Nanobody substitutions at the binding face of a Pedobacter cryoconitis isomerase

The target is an isomerase from Pedobacter cryoconitis, possibly one domain of it: MQTIEESITQYGKAWSTKGLENIKMALKNCWTPVSTYVDTQNDMITGIDDLAAHINELHEQTPGNKLQQLSKVDHHHNSGRFSWEFTGPDGKKIPGMDFLEFNDQNQITSIVGFFGPFTDL

The binder is a nanobody, and its starting sequence, the first baseline, is: QVQLVESGGGLVQPGGSLRLSCVDSRSVILKLAENWYRQAPGKERELVAALVINRSIEYADSVKGRFTISRDNAKNTVYLQMRDLKPEDTAVYYCNLDTLETEGGSPWGQGTQVTVSS

Co-folded model of the target and the binder:
């Protein structure tokens, strides 16, 4: 059984992998048919096929992008968080973080993504 | 190419309300900011409202408390809800989208005319 850290590594690989079928393969062991993705800009996406299509479209719109995990996964009680950085084709950087939930098999059941820095008080 | 279409303008009396719509037909996934500008005759185009990537919102001082920017993700539409309209709000309103690929924002569209007069 893989750890949640290994599942997040596979999840990150999906965002770094070109080609729809390759993205689906990267999600196969860390995502489920009922897992959900949502972020500050996108309504909920359910399942492997729809998330892979979304990732593929992002790659087509931003060729040469990079997404890098910047922190370890903090987790407790089947919930976790980690930070990341998106680098666009022109080198512009967007920070972000994900909140996640995962099952007892360490498959990710939900991701809530937050784009951009925290808003100051 | 990013292509934005504004609608919802019209003639309204002082104190009235209008809701402007901005549709993004390309469905850009990563938006740094979504903006409303306006341009009155003989004046420079000015920023009215912005929805930034982290969901923070900024308004020009002249419209704070009267205008509200929002987004419907399913329709790829950004709204500008304008309330308590005044004659000085008369302008052509334009939406604009900042992306990783657009320098200084997306190309300007035709805009939508808002006229406030008694």
């Amino acid at each position: 059984m893989q750890t949640i850290e290994e599942s997040i590594t596979q999840y990150g690989k999906a965002w770094s992998t070109k080609g729809l079928e390759n993205i689906k393969m990267a999600l196969k062991n860390c995502w489920t048919p009922v897992s959900t993705y949502v972020d500050t800009q996108n309504d909920m996406i359910t399942g492997i096929d729809d998330l892979a299509a979304h990732i593929n479209e992002l790659h087509e719109q931003t060729p040469g992008n990079k997404l890098q995990q910047l922190s370890k996964v903090d987790h407790h009680h089947n919930s976790g968080r980690f930070s990341w950085e998106f680098t666009g084709p022109d080198g512009k950087k967007i920070p972000g973080m994900d909140f996640l939930e995962f099952n007892d098999q360490n498959q990710i059941t939900s991701i809530v993504g937050f784009f951009g820095p925290f808003t100051d008080l | 190419q990013v292509q934005l279409v504004e609608s919802g303008g019209g003639l309204v009396q002082p104190g009235g309300s209008l809701r402007l719509s901005c549709v993004d037909s390309r469905s850009v996934i990563l938006k740094l900011a979504e903006n409303w500008y306006r341009q009155a005759p003989g004046k420079e185009r000015e920023l009215v409202a912005a929805l930034v990537i982290n969901r923070s919102i900024e308004y020009a001082d002249s419209v704070k408390g009267r205008f509200t920017i929002s987004r419907d993700n399913a329709k790829n539409t950004v709204y500008l809800q304008m309330r308590d309209l005044k004659p000085e709000d008369t302008a052509v309103y334009y939406c604009n989208l900042d992306t990783l690929e657009t320098e200084g924002g997306s190309p300007w569209g035709q805009g939508t005319q808002v006229t406030v007069s008694s």

Numbering is sequential along each chain. The target's site combines a helix bearing H54, E57, L58 and Q61, strands presenting F86, G88, K92, I94 and F115, and surrounding loops that include T40 to D43, P89, D90, G116 and P117. In the starting model, CDR1 residue I29 lies against the helix, while L30 (CDR1), I53 (CDR2) and L100 (CDR3) cover the greasy strand surface. Polar contacts to Q41, D43, Q61 and P117 surround them. Nothing here has been tested at the bench: structures and binding effects alike are a model's predictions.

The first variant is I29T/K31Q, both in CDR1. I29 packs against H54, E57, L58 and Q61 of the target, and its backbone hydrogen-bonds to Q61; K31 makes a backbone hydrogen bond to Q41. For binding to the target, I29T/K31Q is predicted to be very harmful, and the baseline stays. The model no longer places the complex with confidence, so there are no new contacts to read. Threonine is smaller and more polar than isoleucine, which probably suits the helix surface less well.

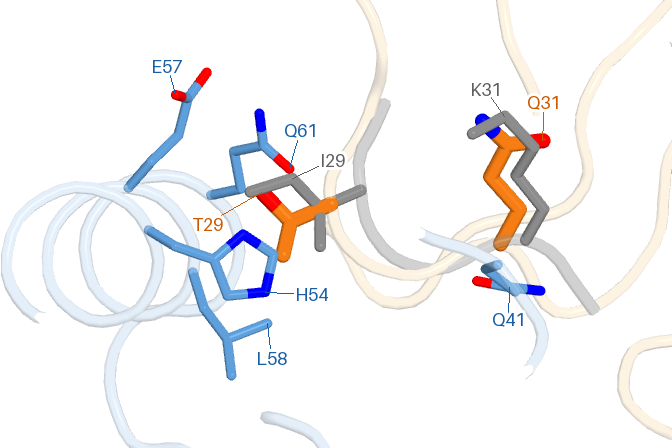
Close-up of I29T and K31Q, with the old side chains in gray, the new ones in orange and target residues Q41, H54, E57, L58 and Q61 in blue. Only one of the repeated predictions is pictured each time, with dashes for its possible hydrogen bonds; the text follows the consensus of the predictions, so the two can differ.

Next is R26F/L30I/L100A. R26 (CDR1) only grazes Q61, L30 packs on F86, I94 and F115, and L100 packs on F86 and K92. It is R26F/L30I/L100A that is being evaluated, and the resulting binder is predicted to be looser than the baseline, which is kept. F26 now packs on Q61 and I30 holds all three of leucine's contacts, but A100 keeps only F86. I29 also loses H54 and E57, though V28 picks up both. The small alanine probably leaves part of the strand surface uncovered.

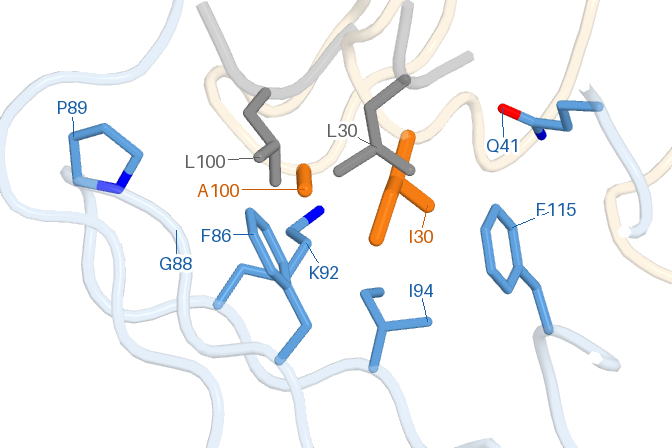
Close-up of L30I and L100A beside target residues Q41, F86, G88, P89, K92, I94 and F115.

I53N/N54K/E101M changes two CDR2 residues and one in CDR3. I53 packs on I94 and F115; N54 packs on G116 and hydrogen-bonds to the backbone of P117; E101 has only slight contact with Q61 and P63. Once I53N/N54K/E101M is introduced, the binder is predicted to become weaker, so the baseline is unchanged. N53 gains hydrogen bonds to Q41 and the F115 backbone, K54 shifts to Q41, and M101 packs on Q61. Yet I94 loses both I53 and L30. A likely reason is that polar asparagine is a poor substitute for isoleucine on a greasy patch.

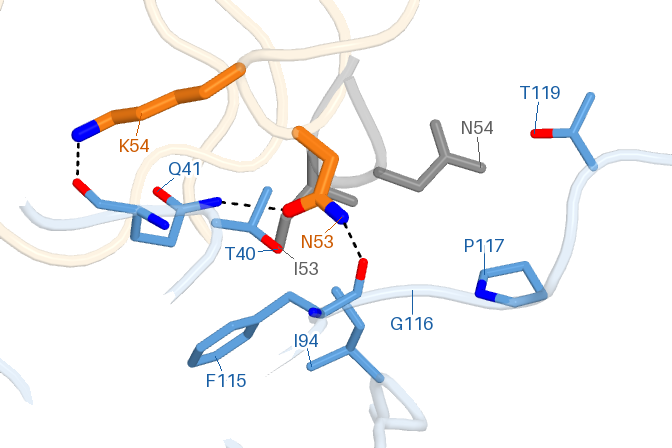
Close-up of I53N and N54K beside target residues T40, Q41, I94, F115, G116, P117 and T119.

L30I/I53N pairs two substitutions already seen in other company. L30 packs on F86, I94 and F115, and I53 on I94 and F115. For binding to the target, L30I/I53N is predicted to be very harmful, and the baseline stays in place. I30 packs on L58, F86 and F115, while N53 makes only passing contact. N54 and R55 form new hydrogen bonds to the backbones of T40 and F115, but N54 gives up G116 and P117. Neither residue now packs on I94, a loss of nonpolar contact that may explain the result.

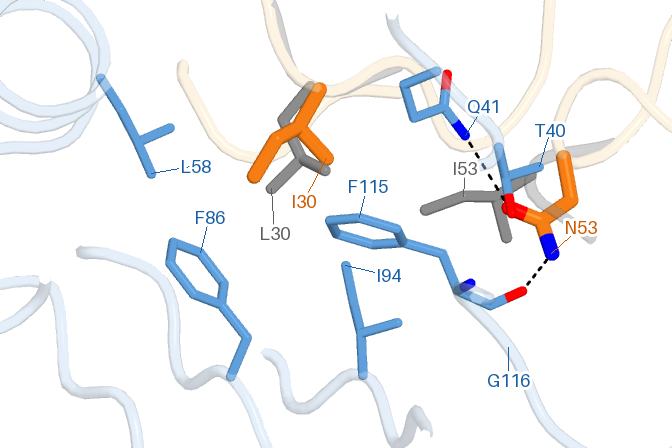
Close-up of L30I and I53N beside target residues T40, Q41, L58, F86, I94, F115 and G116.

L30Q/R55Y/L100I touches all three CDRs. L30 packs on F86, I94 and F115, R55 on T40, and L100 on F86 and K92. It is L30Q/R55Y/L100I that is being evaluated, and the resulting binder is predicted to be far looser than the baseline, which is retained. The model does not settle on a reliable complex. Polar glutamine at position 30, facing F86 and its nonpolar neighbors, is a plausible contributor, though the three changes cannot be separated.

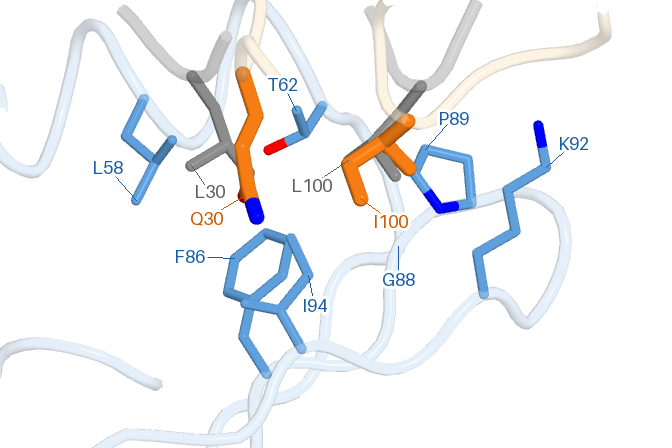
Close-up of L30Q and L100I, with the variant laid onto the earlier design's pose, beside target residues L58, T62, F86, G88, P89, K92 and I94.

K31R/L100F/E103K combines one CDR1 and two CDR3 substitutions. K31 offers a backbone hydrogen bond to Q41, L100 packs on F86 and K92, and E103 has no steady contact. Once K31R/L100F/E103K is introduced, the binder is predicted to become tighter, and this variant becomes the new baseline. R31 keeps the backbone bond and adds side-chain packing and a hydrogen bond to the Q41 backbone. F100 spreads over F86, G88, P89, D90, K92 and I94, while K103 still touches nothing steadily. The larger aromatic ring probably helps by covering more surface, but R31 may share the credit.

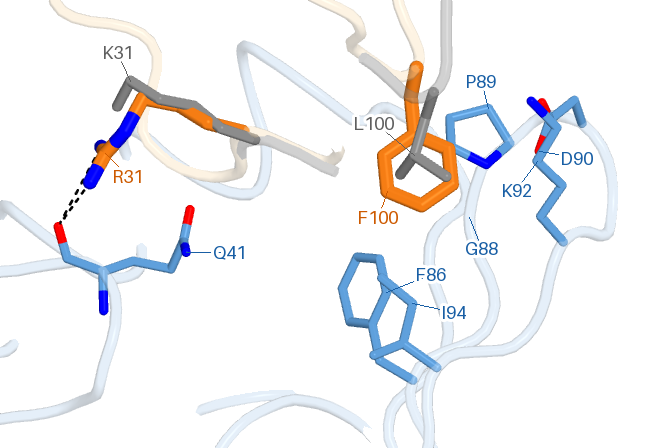
Close-up of K31R and L100F beside target residues Q41, F86, G88, P89, D90, K92 and I94.

On that baseline comes I29W/R31Y/I53N. I29 packs on the helix at H54, E57, L58 and Q61, R31 holds Q41 through backbone and side chain, and I53 packs on I94 and F115 with a backbone hydrogen bond to Q41. For binding to the target, I29W/R31Y/I53N is predicted to be very harmful, and the baseline stands. No dependable pose emerges. Tryptophan is much bulkier than isoleucine and may not fit against the helix, but either of the other changes could also be to blame.

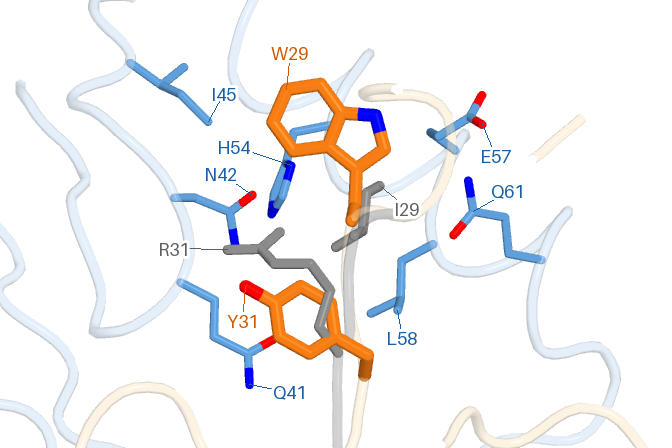
Close-up of I29W and R31Y beside target residues Q41, N42, I45, H54, E57, L58 and Q61.

L32V/R55K alters CDR1 and CDR2. L32 packs on I94, and R55 packs on T40. It is L32V/R55K that is being evaluated, and the resulting binder is predicted to be looser than the baseline, which carries on. V32 packs on K92 instead of I94, and K55 has no steady contact. I53 trades its backbone bond to Q41 for packing there, and N54 loses its bond to the P117 backbone. Valine's shorter side chain may account for the lost contact with I94.

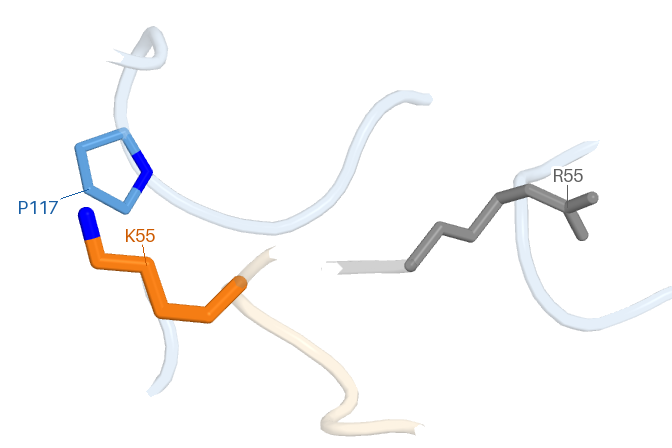
Close-up of R55K, with the old binder laid onto the new pose, beside target residue P117.

R55G/I57T/E101R follows. R55 packs on T40, I57 (CDR2) has no steady contact, and E101 only brushes Q61. Once R55G/I57T/E101R is introduced, the binder is predicted to become neither tighter nor weaker, and the baseline is not replaced. G55 retains only a slight touch on T40, while T57 and R101 change little at the interface. Framework residue N73 gains a hydrogen bond to the Q41 backbone as I53 loses its own bond to Q41. The arginine at 55 therefore seems to contribute little.

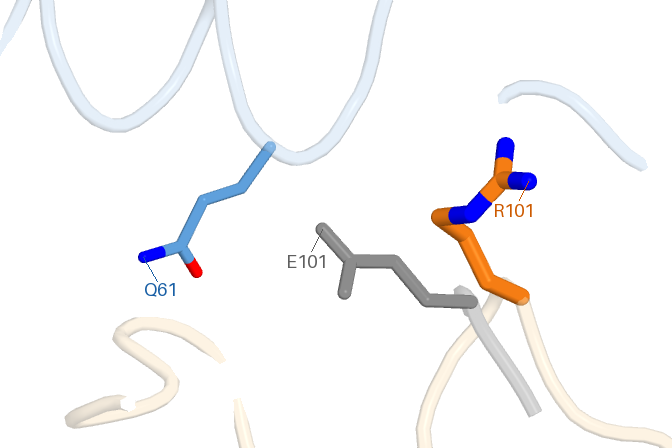
Close-up of E101R beside target residue Q61.

V28S/L30M/F100H changes two CDR1 residues and one in CDR3. V28 lightly touches Q61, L30 packs on L58, F86 and F115, and F100 covers F86, G88, P89, D90, K92 and I94. For binding to the target, V28S/L30M/F100H is predicted to be very harmful, and the baseline remains. S28 packs on E57, M30 loses L58, and H100 gains a hydrogen bond to D90 but loses I94. Histidine is smaller and more polar than phenylalanine, so the new bond may not repay the lost nonpolar contact.

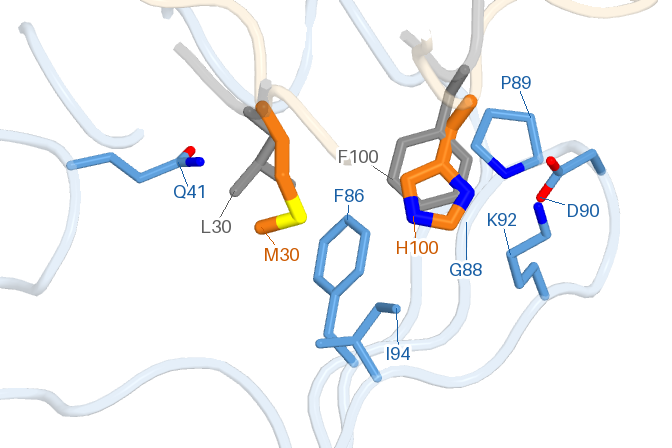
Close-up of L30M and F100H beside target residues Q41, F86, G88, P89, D90, K92 and I94.

V28T/I29Y/I53D is next. V28 has slight contact with Q61, I29 packs on the helix, and I53 packs on I94 and F115. It is V28T/I29Y/I53D that is being evaluated, and the resulting binder is predicted to be far looser than the baseline, which is kept. Y29 reaches N42 and hydrogen-bonds to H54 but no longer packs on E57; T28 changes little. D53 has no steady contact, and N54 drops G116 and P117. A negative charge is a poor match for the nonpolar I94 and F115, a likely part of the loss.

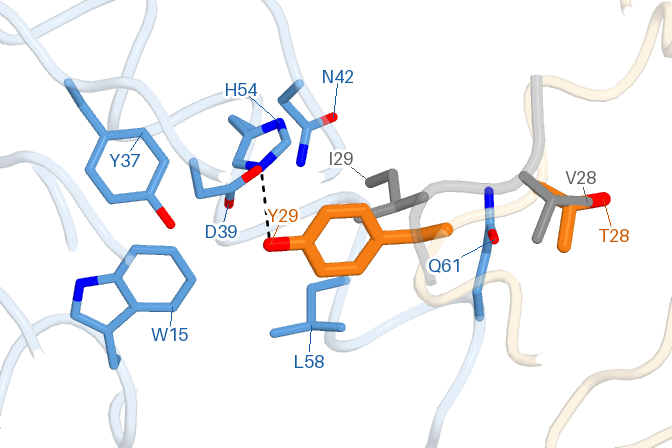
Close-up of V28T and I29Y beside target residues W15, Y37, D39, N42, H54, L58 and Q61.

S27T/I53M keeps the character of both residues. S27 (CDR1) makes a backbone hydrogen bond to Q61; I53 packs on I94 and F115 and has a backbone bond to Q41. Once S27T/I53M is introduced, the binder is predicted to become neither tighter nor weaker, and the baseline is left as it was. T27 preserves its bond, and M53 still packs on I94 and F115. R55 takes over G116 and P117 from N54, which turns to the T40 backbone. Methionine is also nonpolar, which probably explains why it is tolerated.

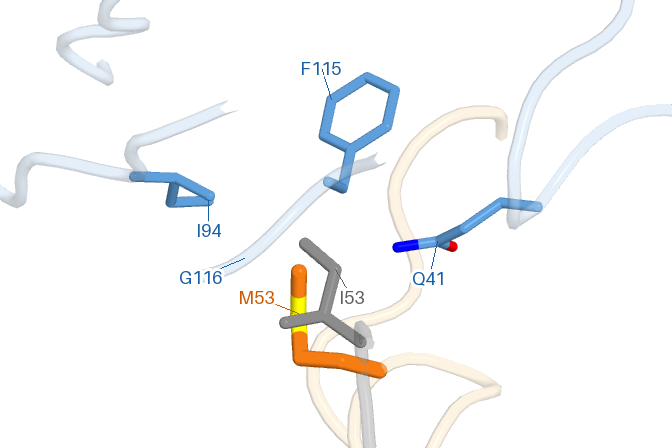
Close-up of I53M beside target residues Q41, I94, F115 and G116.

V28G/F100L brings leucine back to position 100. V28 only skims Q61, while F100 spans F86, G88, P89, D90, K92 and I94. For binding to the target, V28G/F100L is predicted to be very harmful, and the baseline holds. L100 packs on F86 and K92 alone, and G28 touches E57 and Q61 only lightly. Losing the broad aromatic face is the likely problem, though glycine's added flexibility could contribute.

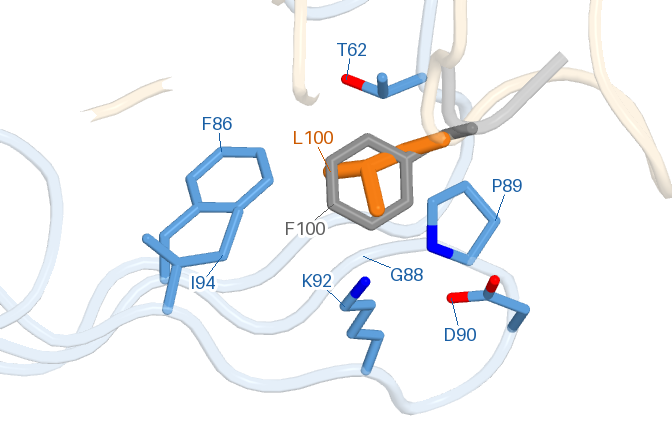
Close-up of F100L beside target residues T62, F86, G88, P89, D90, K92 and I94.

L30R/R31V swaps the character of two CDR1 neighbors. L30 packs on L58, F86 and F115; R31 packs on Q41 and bonds to it through backbone and side chain. It is L30R/R31V that is being evaluated, and the resulting binder is predicted to be far looser than the baseline, which stays. The modelled complex is not trustworthy enough to yield contacts. Charge now sits where a nonpolar side chain was needed, and valine cannot replace arginine's side-chain hydrogen bond, so both may contribute.

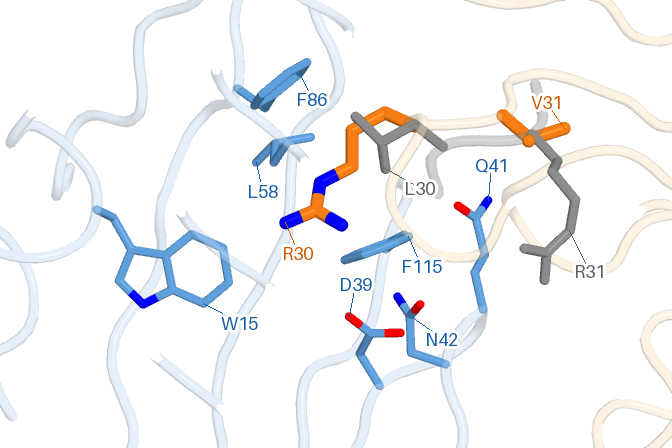
Close-up of L30R and R31V beside target residues W15, D39, Q41, N42, L58, F86 and F115.

S27Y/R55G pairs CDR1 with CDR2. S27 has its backbone bond to Q61, and R55 packs on T40. Once S27Y/R55G is introduced, the binder is predicted to become tighter, and this variant is the new baseline. Y27 keeps the Q61 bond and adds side-chain hydrogen bonds to N42 and the Q41 backbone, while I29 gains a backbone bond to N42. G55 barely meets T40. Tyrosine's longer, polar-tipped side chain is the likelier source of the gain, since R55G was part of a neutral variant earlier, but the pair is not separated.

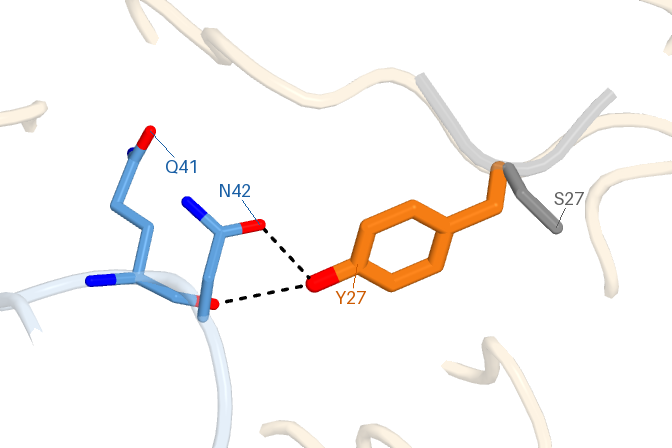
Close-up of S27Y beside target residues Q41 and N42.

L30Q/N54R/E101R is built on this baseline. L30 packs on L58, F86 and F115, N54 packs on G116, and E101 scarcely meets Q61. For binding to the target, L30Q/N54R/E101R is predicted to be very harmful, and the baseline is unaltered. Again the model finds no pose it can stand behind. Glutamine's polarity at the greasy position 30 is a likely contributor; the bulk and charge of R54 may be another.

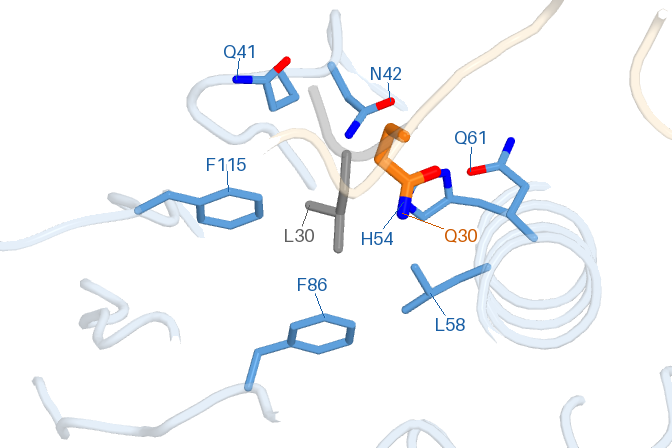
Close-up of L30Q beside target residues Q41, N42, H54, L58, Q61, F86 and F115.

Y27S/I29V/E101R reverses the change at 27. Y27 hydrogen-bonds to N42 and the Q41 backbone, with its own backbone bonding to Q61; I29 packs on H54, E57, L58 and Q61 and makes backbone bonds to N42 and Q61; E101 just reaches Q61. It is Y27S/I29V/E101R that is being evaluated, and the resulting binder is predicted to be looser than the baseline, which is retained. S27 keeps only the Q61 bond, and V29 loses H54 and the N42 bond. R101 gains packing and a hydrogen bond at Q61, which evidently does not compensate. The smaller side chains at 27 and 29 probably give up useful contact.

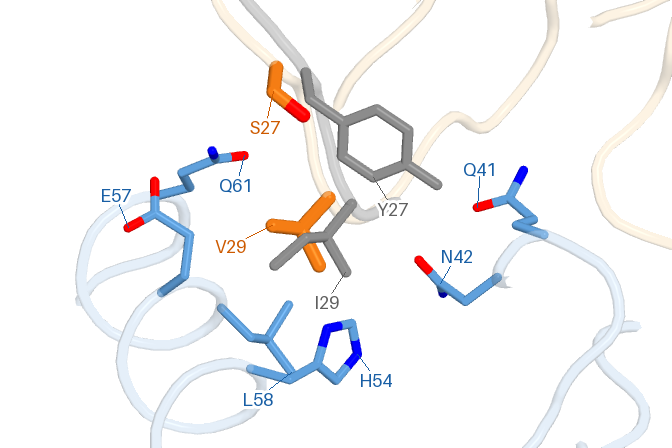
Close-up of Y27S and I29V beside target residues Q41, N42, H54, E57, L58 and Q61.

R31K/F100L/S106A returns two positions to their starting residues. R31 holds Q41 by packing and by backbone and side-chain bonds, F100 packs on F86, G88, P89, K92 and I94, and S106 (CDR3) has no steady contact. Once R31K/F100L/S106A is introduced, the binder is predicted to become much weaker, and the baseline persists. K31 retains only the backbone bond, L100 loses I94, and A106 remains without contact. Nearby, the bonds from Y27 and I29 to N42 vanish too. Loss of arginine's side-chain bond and of the aromatic ring are both plausible causes.

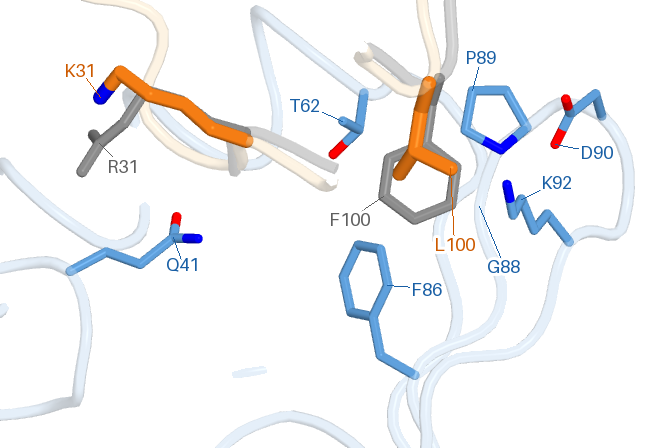
Close-up of R31K and F100L beside target residues Q41, T62, F86, G88, P89, D90 and K92.

L30I/A33S/S56A makes three small changes. L30 packs on L58, F86 and F115, A33 (CDR1) has no steady contact, and S56 (CDR2) only skims T119. For binding to the target, L30I/A33S/S56A is predicted to be beneficial, and the variant becomes the baseline. I30 keeps L58 and F86 but loses F115, while S33 and A56 have no steady contact. The contacts do not explain the gain, and none of the three can be singled out.

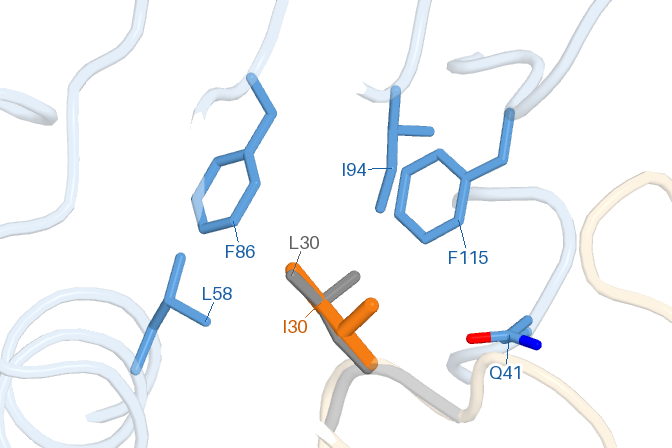
Close-up of L30I beside target residues Q41, L58, F86, I94 and F115.

That variant is the best design overall, and it is predicted to bind far better than the start. It differs by S27Y, L30I, K31R, A33S, R55G, S56A, L100F and E103K, and its sequence is: QVQLVESGGGLVQPGGSLRLSCVDSRYVIIRLSENWYRQAPGKERELVAALVINGAIEYADSVKGRFTISRDNAKNTVYLQMRDLKPEDTAVYYCNLDTFETKGGSPWGQGTQVTVSS

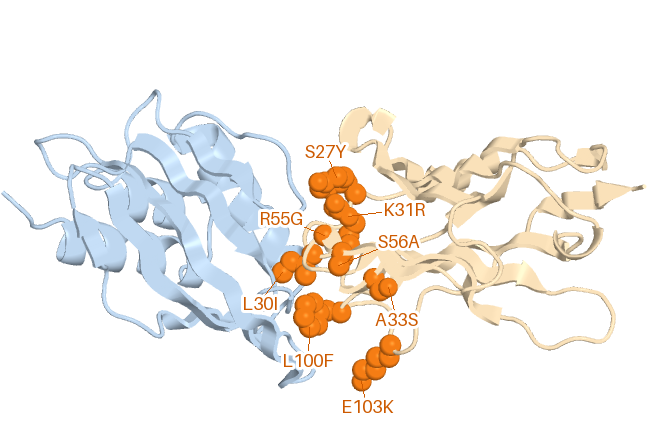
The whole complex, with the target in pale blue, the binder in pale orange and the side chains that differ from the start shown as orange spheres.

What this target wants, as far as the predictions go, is a nonpolar core with a polar rim. Position 100 favors phenylalanine, which spreads over F86, P89, K92 and I94; every variant that puts alanine, isoleucine, leucine or histidine there does worse, though always alongside other changes. Position 29 favors isoleucine against the helix, as threonine, valine, tyrosine and tryptophan all appear in losing variants. Position 53 calls for a nonpolar side chain facing I94 and F115: methionine is tolerated, while asparagine and aspartate are best avoided. Position 30 also looks nonpolar, with glutamine and arginine poor bets; isoleucine there appears in both losing and winning variants, so its value depends on context.

Around that core, arginine at 31 is favored for its hold on Q41, and tyrosine at 27 for its reach to N42. Asparagine at 54 is worth keeping beside G116 and P117, since lysine and arginine both come with losses, and N73 contacts D43 from the start and was never varied. Position 55 can be as small as glycine. The predictions favor keeping broad nonpolar contact first and adding hydrogen bonds at the edge, because new polar contacts repeatedly fail to offset a weakened core. Most of these lessons rest on combined substitutions, so single changes at 30, 31 and 100 would be the most informative to examine next.